The target is a thioredoxin family protein from the Microgenomates group.

Target sequence: MTIQNKISNGVNKTQIQILYFPDCPIYKELEKLVQETIKELKIKASLELVNIQTKEDAEKYHFTGSPGLLINGKNIDSLAKDAPVVLRSCKIYRTEEGMKMMPTKKMVIEALLETRNKNKSVVKDCC

Starting nanobody sequence: QVQLQESGGGLVQAGGSLRLSCAASGRTYSNVFMGWFRQAPGTEREFVAAIDVSSGNTYYADSVKGRFTISIDKAKNTVYLQMNSLKPEDTAVYYCAAMVIVDITRGIFYWGQGTQVTVSS

The two are predicted to dock like this:
């Protein structure tokens, strides 16, 4: 199966992955926030929790600490691409509200709306 | 290396109040968040409340908003959880936690030993 058959490009529905390490339990609050937000925005999405146990898993997902949030494969934290791949670590987010243990609702909404707007642009391509 | 000592747990009637304390010692200068998690039998540990040590901004789980208040005494490196209008579903072991910075994007939680809160009907 190819990456084109996944919904990462927004062709069918939004793919959301929460990357986590169990000893950083804040990922459960992020799961709640994401579930509420997709309901409020009426977005069709799948939500997967990904338990990062091995270095191979961490490298595959470019895991930079728990919780990570990927929307269609893209990490919502713009600093993640420059951060080291890690295991067994909790993440600190620098947000509009200061330092947080997870993304803010505003960050999640903006990331999800960016994906929805991109999907509408593809549908309306000539018009 | 942060050590956390909880106190204030106990048995209380529904509708009652308790105040939990958590004194931090060791390398407390690096603490960015302090807070409380809880775990009832047969469940996973869940978030209750946290405070950003530098700003004083507070955060609460929806299940406790309006009933619980977190505060900090920075001079004593002590965090408090005032629990009012207690319900039987608040029964749990309450764990103090501190998040310490490891680098610009990461932290580590340190945990206390836990204090039992039991709310009877």
């Amino acid at each position: 199966m190819t990456i084109q058959n996944k919904i990462s490009n927004g062709v069918n529905k939004t793919q959301i992955q929460i990357l986590y390490f169990p000893d950083c339990p804040i990922y459960k609050e992020l799961e709640k926030l994401v579930q509420e937000t997709i309901k409020e925005l009426k977005i069709k999405a799948s939500l997967e929790l990904v338990n990062i146990q091995t270095k191979e898993d961490a490298e595959k997902y470019h895991f930079t600490g728990s919780p990570g949030l990927l929307i269609n494969g893209k990490n919502i934290d713009s600093l993640a691409k420059d951060a080291p791949v890690v295991l067994r670590s909790c993440k600190i987010y620098r947000t509009e509200e200061g330092m947080k243990m997870m993304p803010t609702k505003k960050m999640v909404i903006e990331a999800l709306l960016e994906t929805r707007n991109k999907n509408k642009s593809v549908v309306k391509d000539c018009c | 290396q942060v050590q956390l000592q909880e106190s204030g747990g106990g048995l209380v009637q529904a509708g009652g109040s308790l105040r939990l304390s958590c004194a931090a010692s060791g390398r407390t200068y690096s603490n960015v968040f302090m807070g409380w998690f809880r775990q009832a039998p047969g469940t996973e540990r869940e978030f209750v409340a946290a405070i950003d040590v530098s700003s004083g901004n507070t955060y609460y789980a929806d299940s406790v908003k309006g009933r619980f208040t977190i505060s900090i005494d920075k001079a004593k490196n002590t965090v408090y959880l005032q629990m009012n209008s207690l319900k039987p579903e608040d029964t749990a072991v309450y764990y103090c936690a501190a998040m310490v910075i490891v680098d610009i994007t990461r932290g580590i939680f340190y945990w206390g030993q836990g204090t039992q809160v039991t709310v009877s009907s």

All structures and binding effects described here are computed predictions, not measurements.

## Mutant 1: Y59R and I101L

The nanobody's Y59, in CDR2, rests against target K100 and hydrogen-bonds to it, while I101 in CDR3 grazes target I92. With Y59R and I101L, the mutant far outperforms the starting design in silico and becomes the baseline.

R59 lies against target M102 instead, L101 remains peripheral, and the binder's M99 picks up target C90. Better packing may explain the gain, though neither substitution can take sole credit.

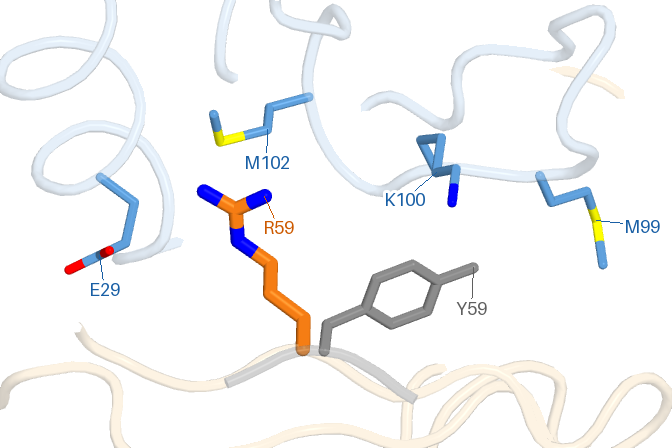
Y59R near target K100 and M102, with the old side chain gray, the new one orange and target residues blue. In every panel, a dashed line is a polar contact in that particular model; some don't hold up in repeat predictions, and the text doesn't count them.

## Mutant 2: T105V and F109L

In CDR3, T105V changes a residue that pairs backbones with target I92, and F109L removes a ring touching target C24, P25, C90 and M101. The pair underperforms badly in silico.

V105 keeps the backbone bond, but L109 reaches only target C90, and binder R106 loses its hydrogen bond to target S89. The missing ring is the likelier cause.

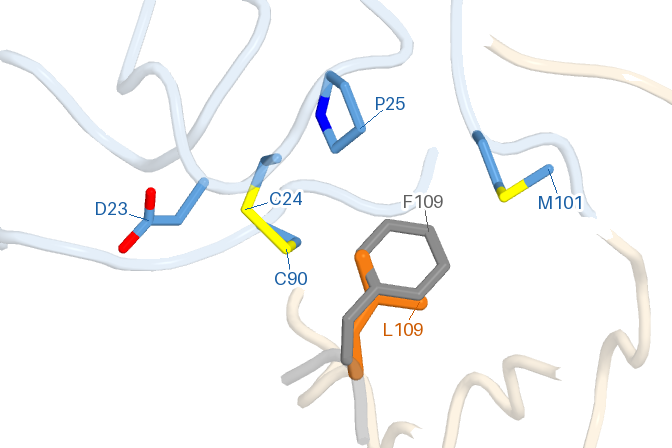
F109L beside target C24, P25, C90 and M101.

## Mutant 3: D52N and R59Y

D52N neutralizes a CDR2 residue that brushes target M99, while R59Y restores tyrosine where arginine meets target M102. In silico, this mutant underperforms by a wide margin.

Y59 returns to target K100 without its original hydrogen bond. Tyrosine may suit this spot poorly, although the lost charge at 52 could also matter.

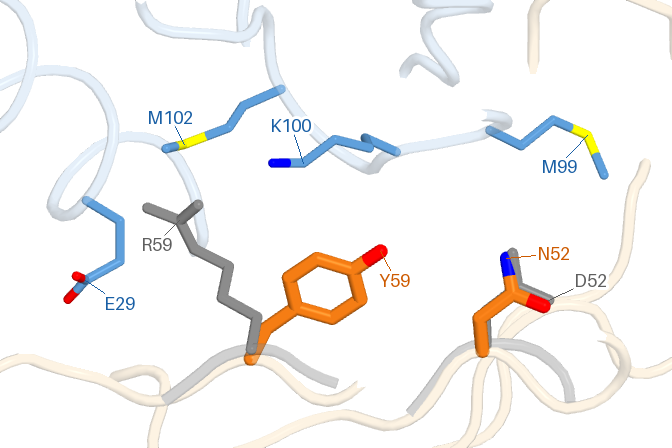
R59Y and D52N with target M99, K100 and M102.

## Mutant 4: T105G and G107L

Binder T105 and G107 form backbone hydrogen bonds with target I92 and C90, respectively. Introducing T105G and G107L makes the design underperform severely in silico.

Both bonds survive, and L107 adds packing against those two residues. However, neighboring binder residues lose contacts with target I92, R94 and M101. A flexible glycine, a bulky leucine or both may unsettle the loop.

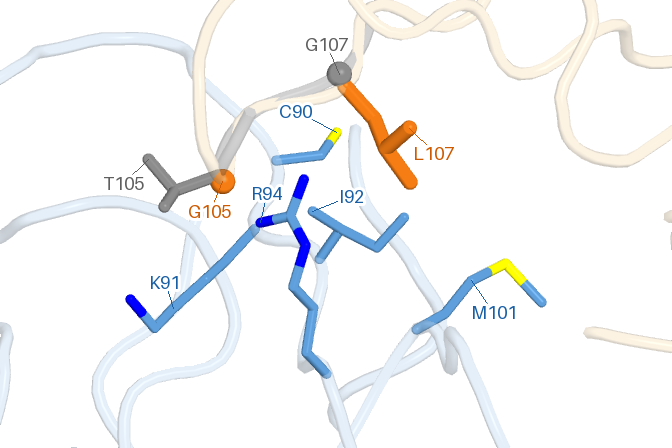
G107L and T105G along target C90, K91 and I92.

## Mutant 5: F33L and R106Q

F33L replaces a CDR1 ring nestled against target M99, K100 and M101. R106Q replaces an arginine that touches target V86 and hydrogen-bonds to target S89. Together they strongly underperform in silico.

L33 keeps the same partners, Q106 bonds to the backbone of target T64, and CDR2 gains hydrogen bonds, though binder M99 leaves target C90. These contacts do not readily explain so large a drop.

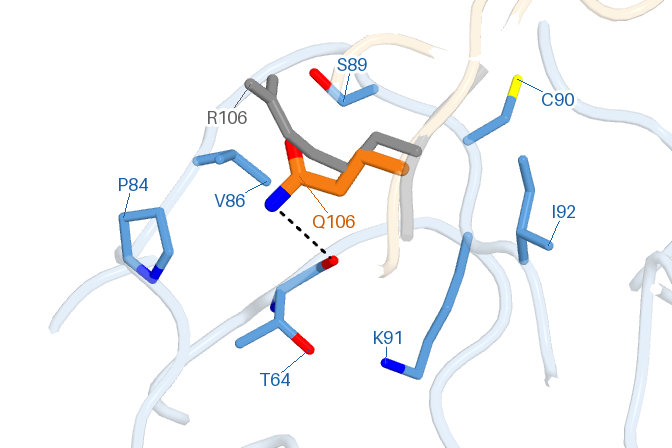
R106Q among target T64, V86 and S89.

## Mutant 6: V32D, I104Q and T105W

Binder V32 leans on target M99, I104 touches target R94 and bonds to it through the backbone, and T105 pairs with target I92. The combination of V32D, I104Q and T105W underperforms heavily in silico.

W105 reaches target D82, A83 and P84, but D32 has no stable contact and Q104 keeps only its hydrogen bond. Making two hydrophobic positions polar may cost more than tryptophan adds.

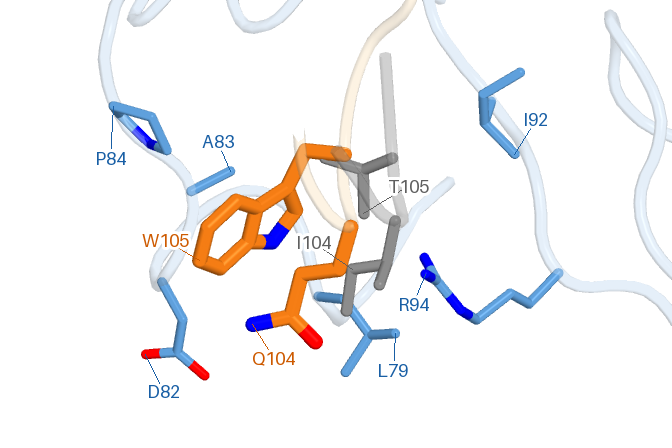
T105W and I104Q near target D82, A83, P84 and R94.

## Mutant 7: R59E and I104L

R59E reverses the charge beside target M102, and I104L reshapes the side chain lying on target R94. This mutant outperforms the baseline in silico and replaces it.

E59 forms a salt bridge with target K100, which plausibly outweighs repulsion from nearby target E97, though I104L may contribute too. L104 retains the backbone bond. Elsewhere, binder F37 gains target I26, and binder R106 loses its bond to target S89.

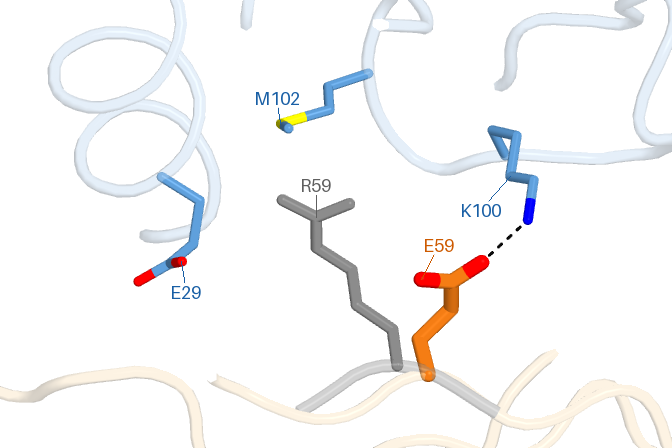
R59E with target E29, K100 and M102.

## Mutant 8: V32G and T105V

V32G removes the side chain resting on target M99, and T105V again alters the backbone partner of target I92. In silico, the result is roughly level with the baseline, which stays.

G32 hardly reaches target M99, but binder L101 now packs there, perhaps compensating. V105 keeps its bond, and its apparent harmlessness points further toward F109L as the problem in mutant 2.

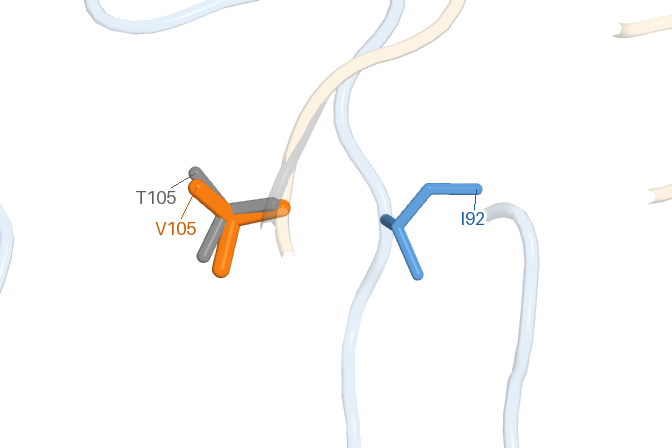
T105V beside target I92.

## Mutant 9: F33W and N57S

F33W enlarges the ring on target M99, K100 and M101, while N57S shortens a CDR2 residue that skims target E97. The mutant markedly underperforms in silico, falling far behind.

W33 keeps those partners and adds target I92, and S57 grazes target K100. The contacts offer no clear cause, though tryptophan may be too large to sit comfortably.

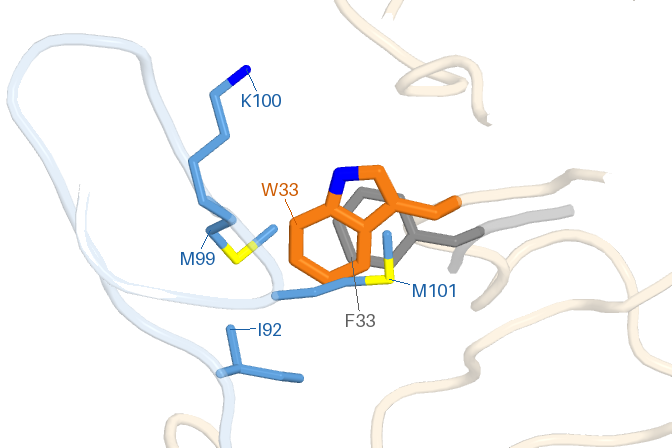
F33W against target I92, M99, K100 and M101.

## Mutant 10: V32P and D52S

Binder V32 sits against target M99, which binder D52 only brushes. With V32P and D52S, the design underperforms sharply in silico.

P32 holds its contact, S52 has no lasting one, and binder F37 loses target I26. Proline may distort CDR1, or aspartate may help shape the binder's own loops.

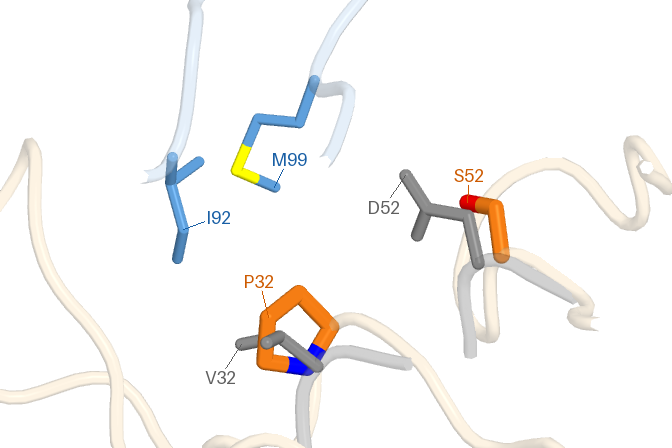
V32P and D52S near target I92 and M99.

## Mutant 11: F33G and L104Y

F33G strips away the ring covering target M99, K100 and M101, and L104Y adds one where the backbone bonds to target R94. In silico, the mutant greatly underperforms.

Y104 gains packing with target L79 and R94, but G33 loses contact and binder F109 slips off target P25. The gap at 33 probably outweighs anything tyrosine contributes.

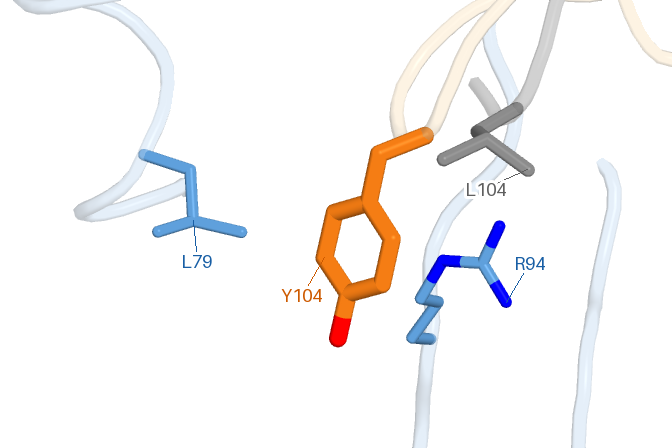
L104Y beside target L79 and R94.

## Mutant 12: R106A and G107S

Binder R106 lies against target V86 and S89, and G107 pairs backbones with target C90. Substituting R106A and G107S yields a mutant that underperforms in silico.

S107 adds a hydrogen bond to the backbone of target C90, but A106 makes little contact and binder F109 loses target M101. The extra bond seems not to repay the lost packing.

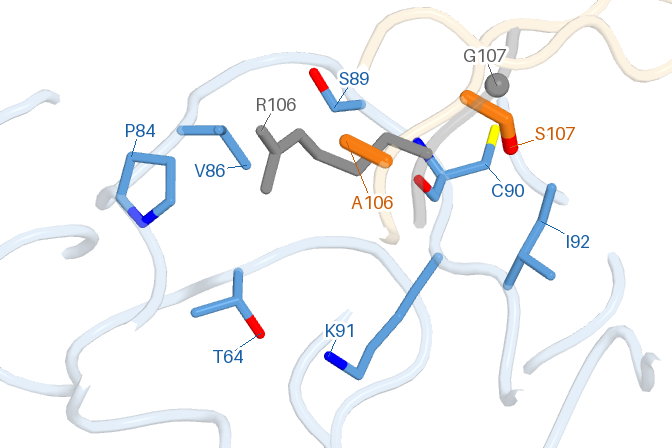
G107S and R106A with target V86, S89 and C90.

## Mutant 13: V32P and F33Y

V32P puts proline next to target M99 again, now with F33Y adding a hydroxyl to the ring on target M99, K100 and M101. The pair underperforms in silico by a long way.

Y33 hydrogen-bonds to the backbones of target M99 and K100 but packs only against the former. The hydroxyl may pull the ring out of place, although proline remains a suspect too.

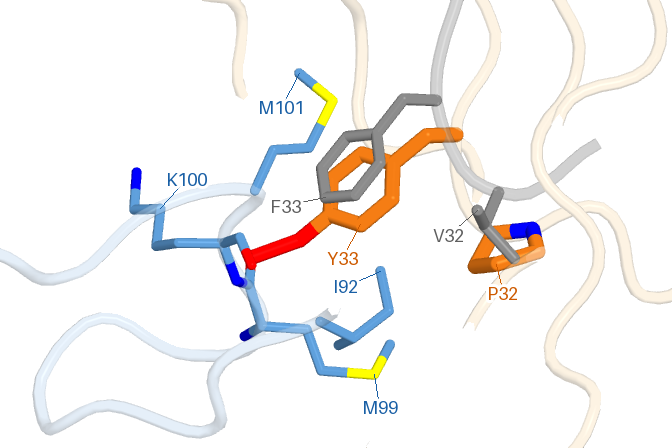
F33Y and V32P facing target M99, K100 and M101.

## Mutant 14: T105N, G107V and I108V

T105N and G107V change the backbone partners of target I92 and C90, while I108V trims a residue that grazes target R88 and C90. In silico, the trio outperforms the baseline and is carried forward.

Both backbone bonds persist. N105 adds a hydrogen bond to target R94, V107 settles against target C90, K91 and I92, and V108 makes no stable contact. Some other CDR3 packing disappears, while binder F47 and A50 gain target M101. Side chains that reinforce the backbone pairing plausibly account for the improvement.

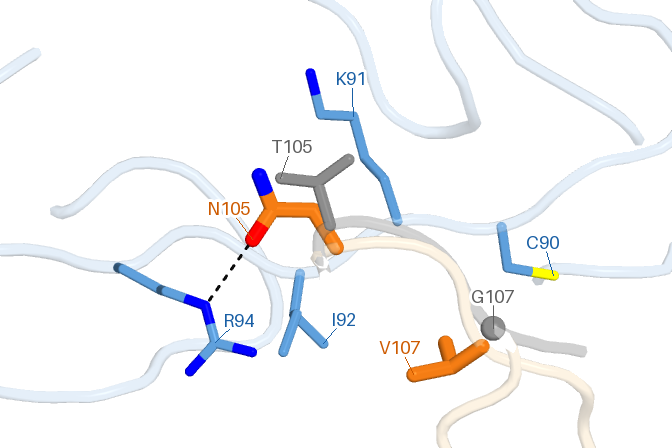
G107V and T105N along target C90, K91, I92 and R94.

## Mutant 15: D52Y, L101N and L104N

Binder D52 brushes target M99, L101 skims target I92 and R94, and L104 bonds through its backbone to that arginine. The mutant carrying D52Y, L101N and L104N underperforms in silico.

Y52 now rests on target M99, but neither new asparagine holds a contact, and binder N105 loses its backbone bond to target I92. The leucines may help position CDR3 despite little direct packing.

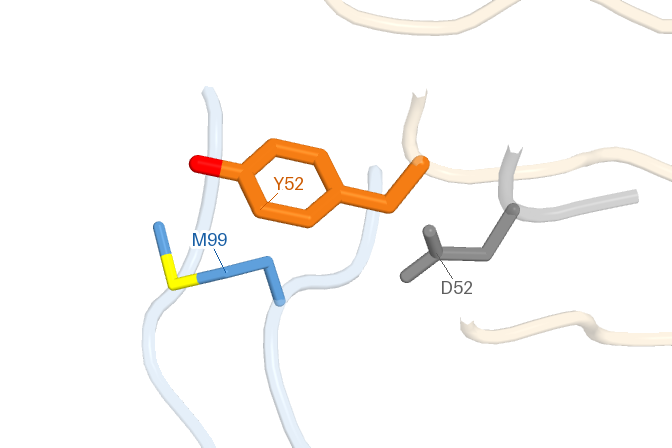
D52Y beside target M99.

## Mutant 16: R106G and F109S

R106G removes a side chain lightly touching target V86, S89, C90 and K91, and F109S removes the ring on target P25 and C90. This design drastically underperforms in silico.

No reliable bound arrangement emerges, so new contacts cannot be assigned. Losing a hydrophobic anchor while loosening the loop is a plausible explanation.

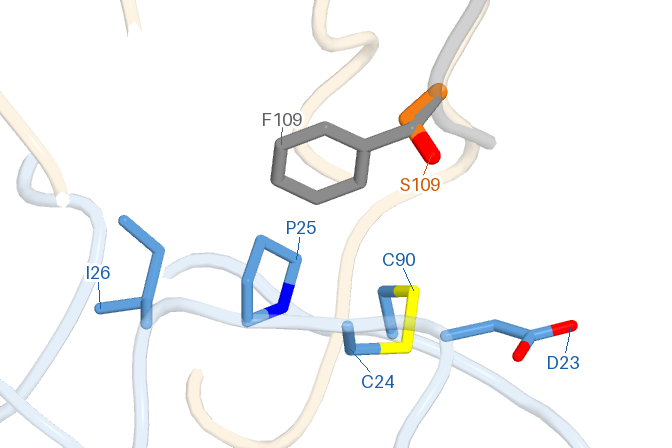
F109S overlaid on the earlier design's pose, near target P25 and C90.

## Mutant 17: L101M, N105R and V107L

Binder L101 grazes target I92 and R94, N105 hydrogen-bonds to both, and V107 covers target C90 through I92. Combined, L101M, N105R and V107L underperform in silico.

The new methionine meets target I92, R105 trades the bond to target R94 for contact with target A83, and L107 packs only against target I92. Binder F47 and A50 also leave target M101. Leucine may fit less neatly than valine, though its effect is not isolated.

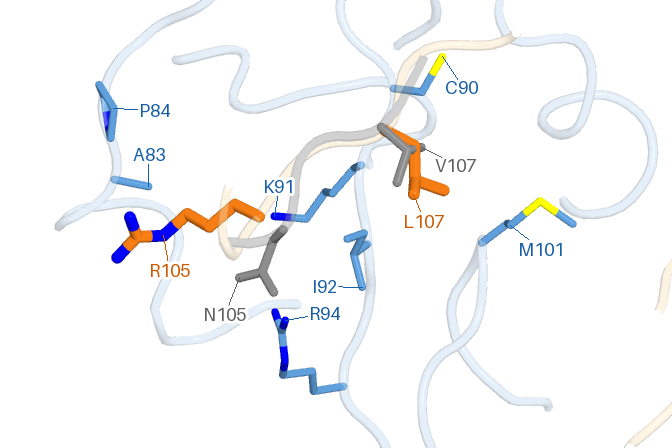
N105R and V107L near target A83, C90, I92 and R94.

## What the predictions favor

The best design is mutant 14, which far outperforms the start in silico. It carries Y59E, I101L, I104L, T105N, G107V and I108V.

Final sequence: QVQLQESGGGLVQAGGSLRLSCAASGRTYSNVFMGWFRQAPGTEREFVAAIDVSSGNTEYADSVKGRFTISIDKAKNTVYLQMNSLKPEDTAVYYCAAMVLVDLNRVVFYWGQGTQVTVSS

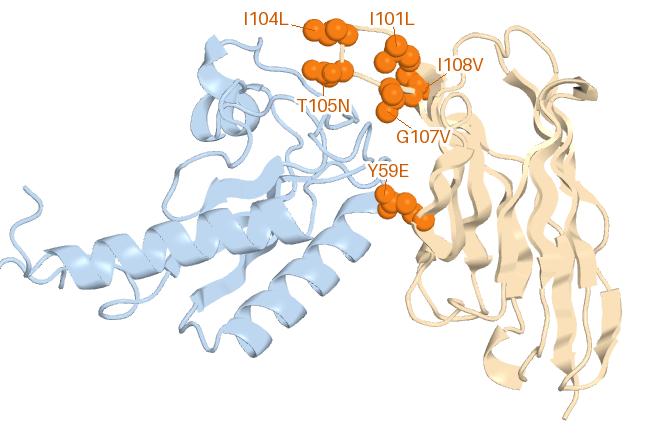
The final complex, with the target pale blue, the binder pale orange and side chains that differ from the start as orange spheres.

The predictions favor a CDR3 that pairs backbones with target C90 and I92, supported by asparagine at 105 bonding to target R94 and a compact hydrophobic valine at 107. They also favor two phenylalanines: binder F33 on target M99 through M101, and binder F109 on target P25 and C90. Every mutant replacing either does much worse, though always alongside another substitution.

Acidic side chains at binder positions 59 and 44 meet target K100 and K28, respectively, although arginine at 59 also appears in an improved design. The framework aromatics F37, F47 and W111, never varied, cover target P25, I26, E29 and M101.

Judging from these combined substitutions, the things to avoid are proline or aspartate at 32, replacing D52, polar amides at 101 and 104, shortening R106, and leucine at 107. Extra contacts seldom improve predicted binding when they come at the expense of the central packing.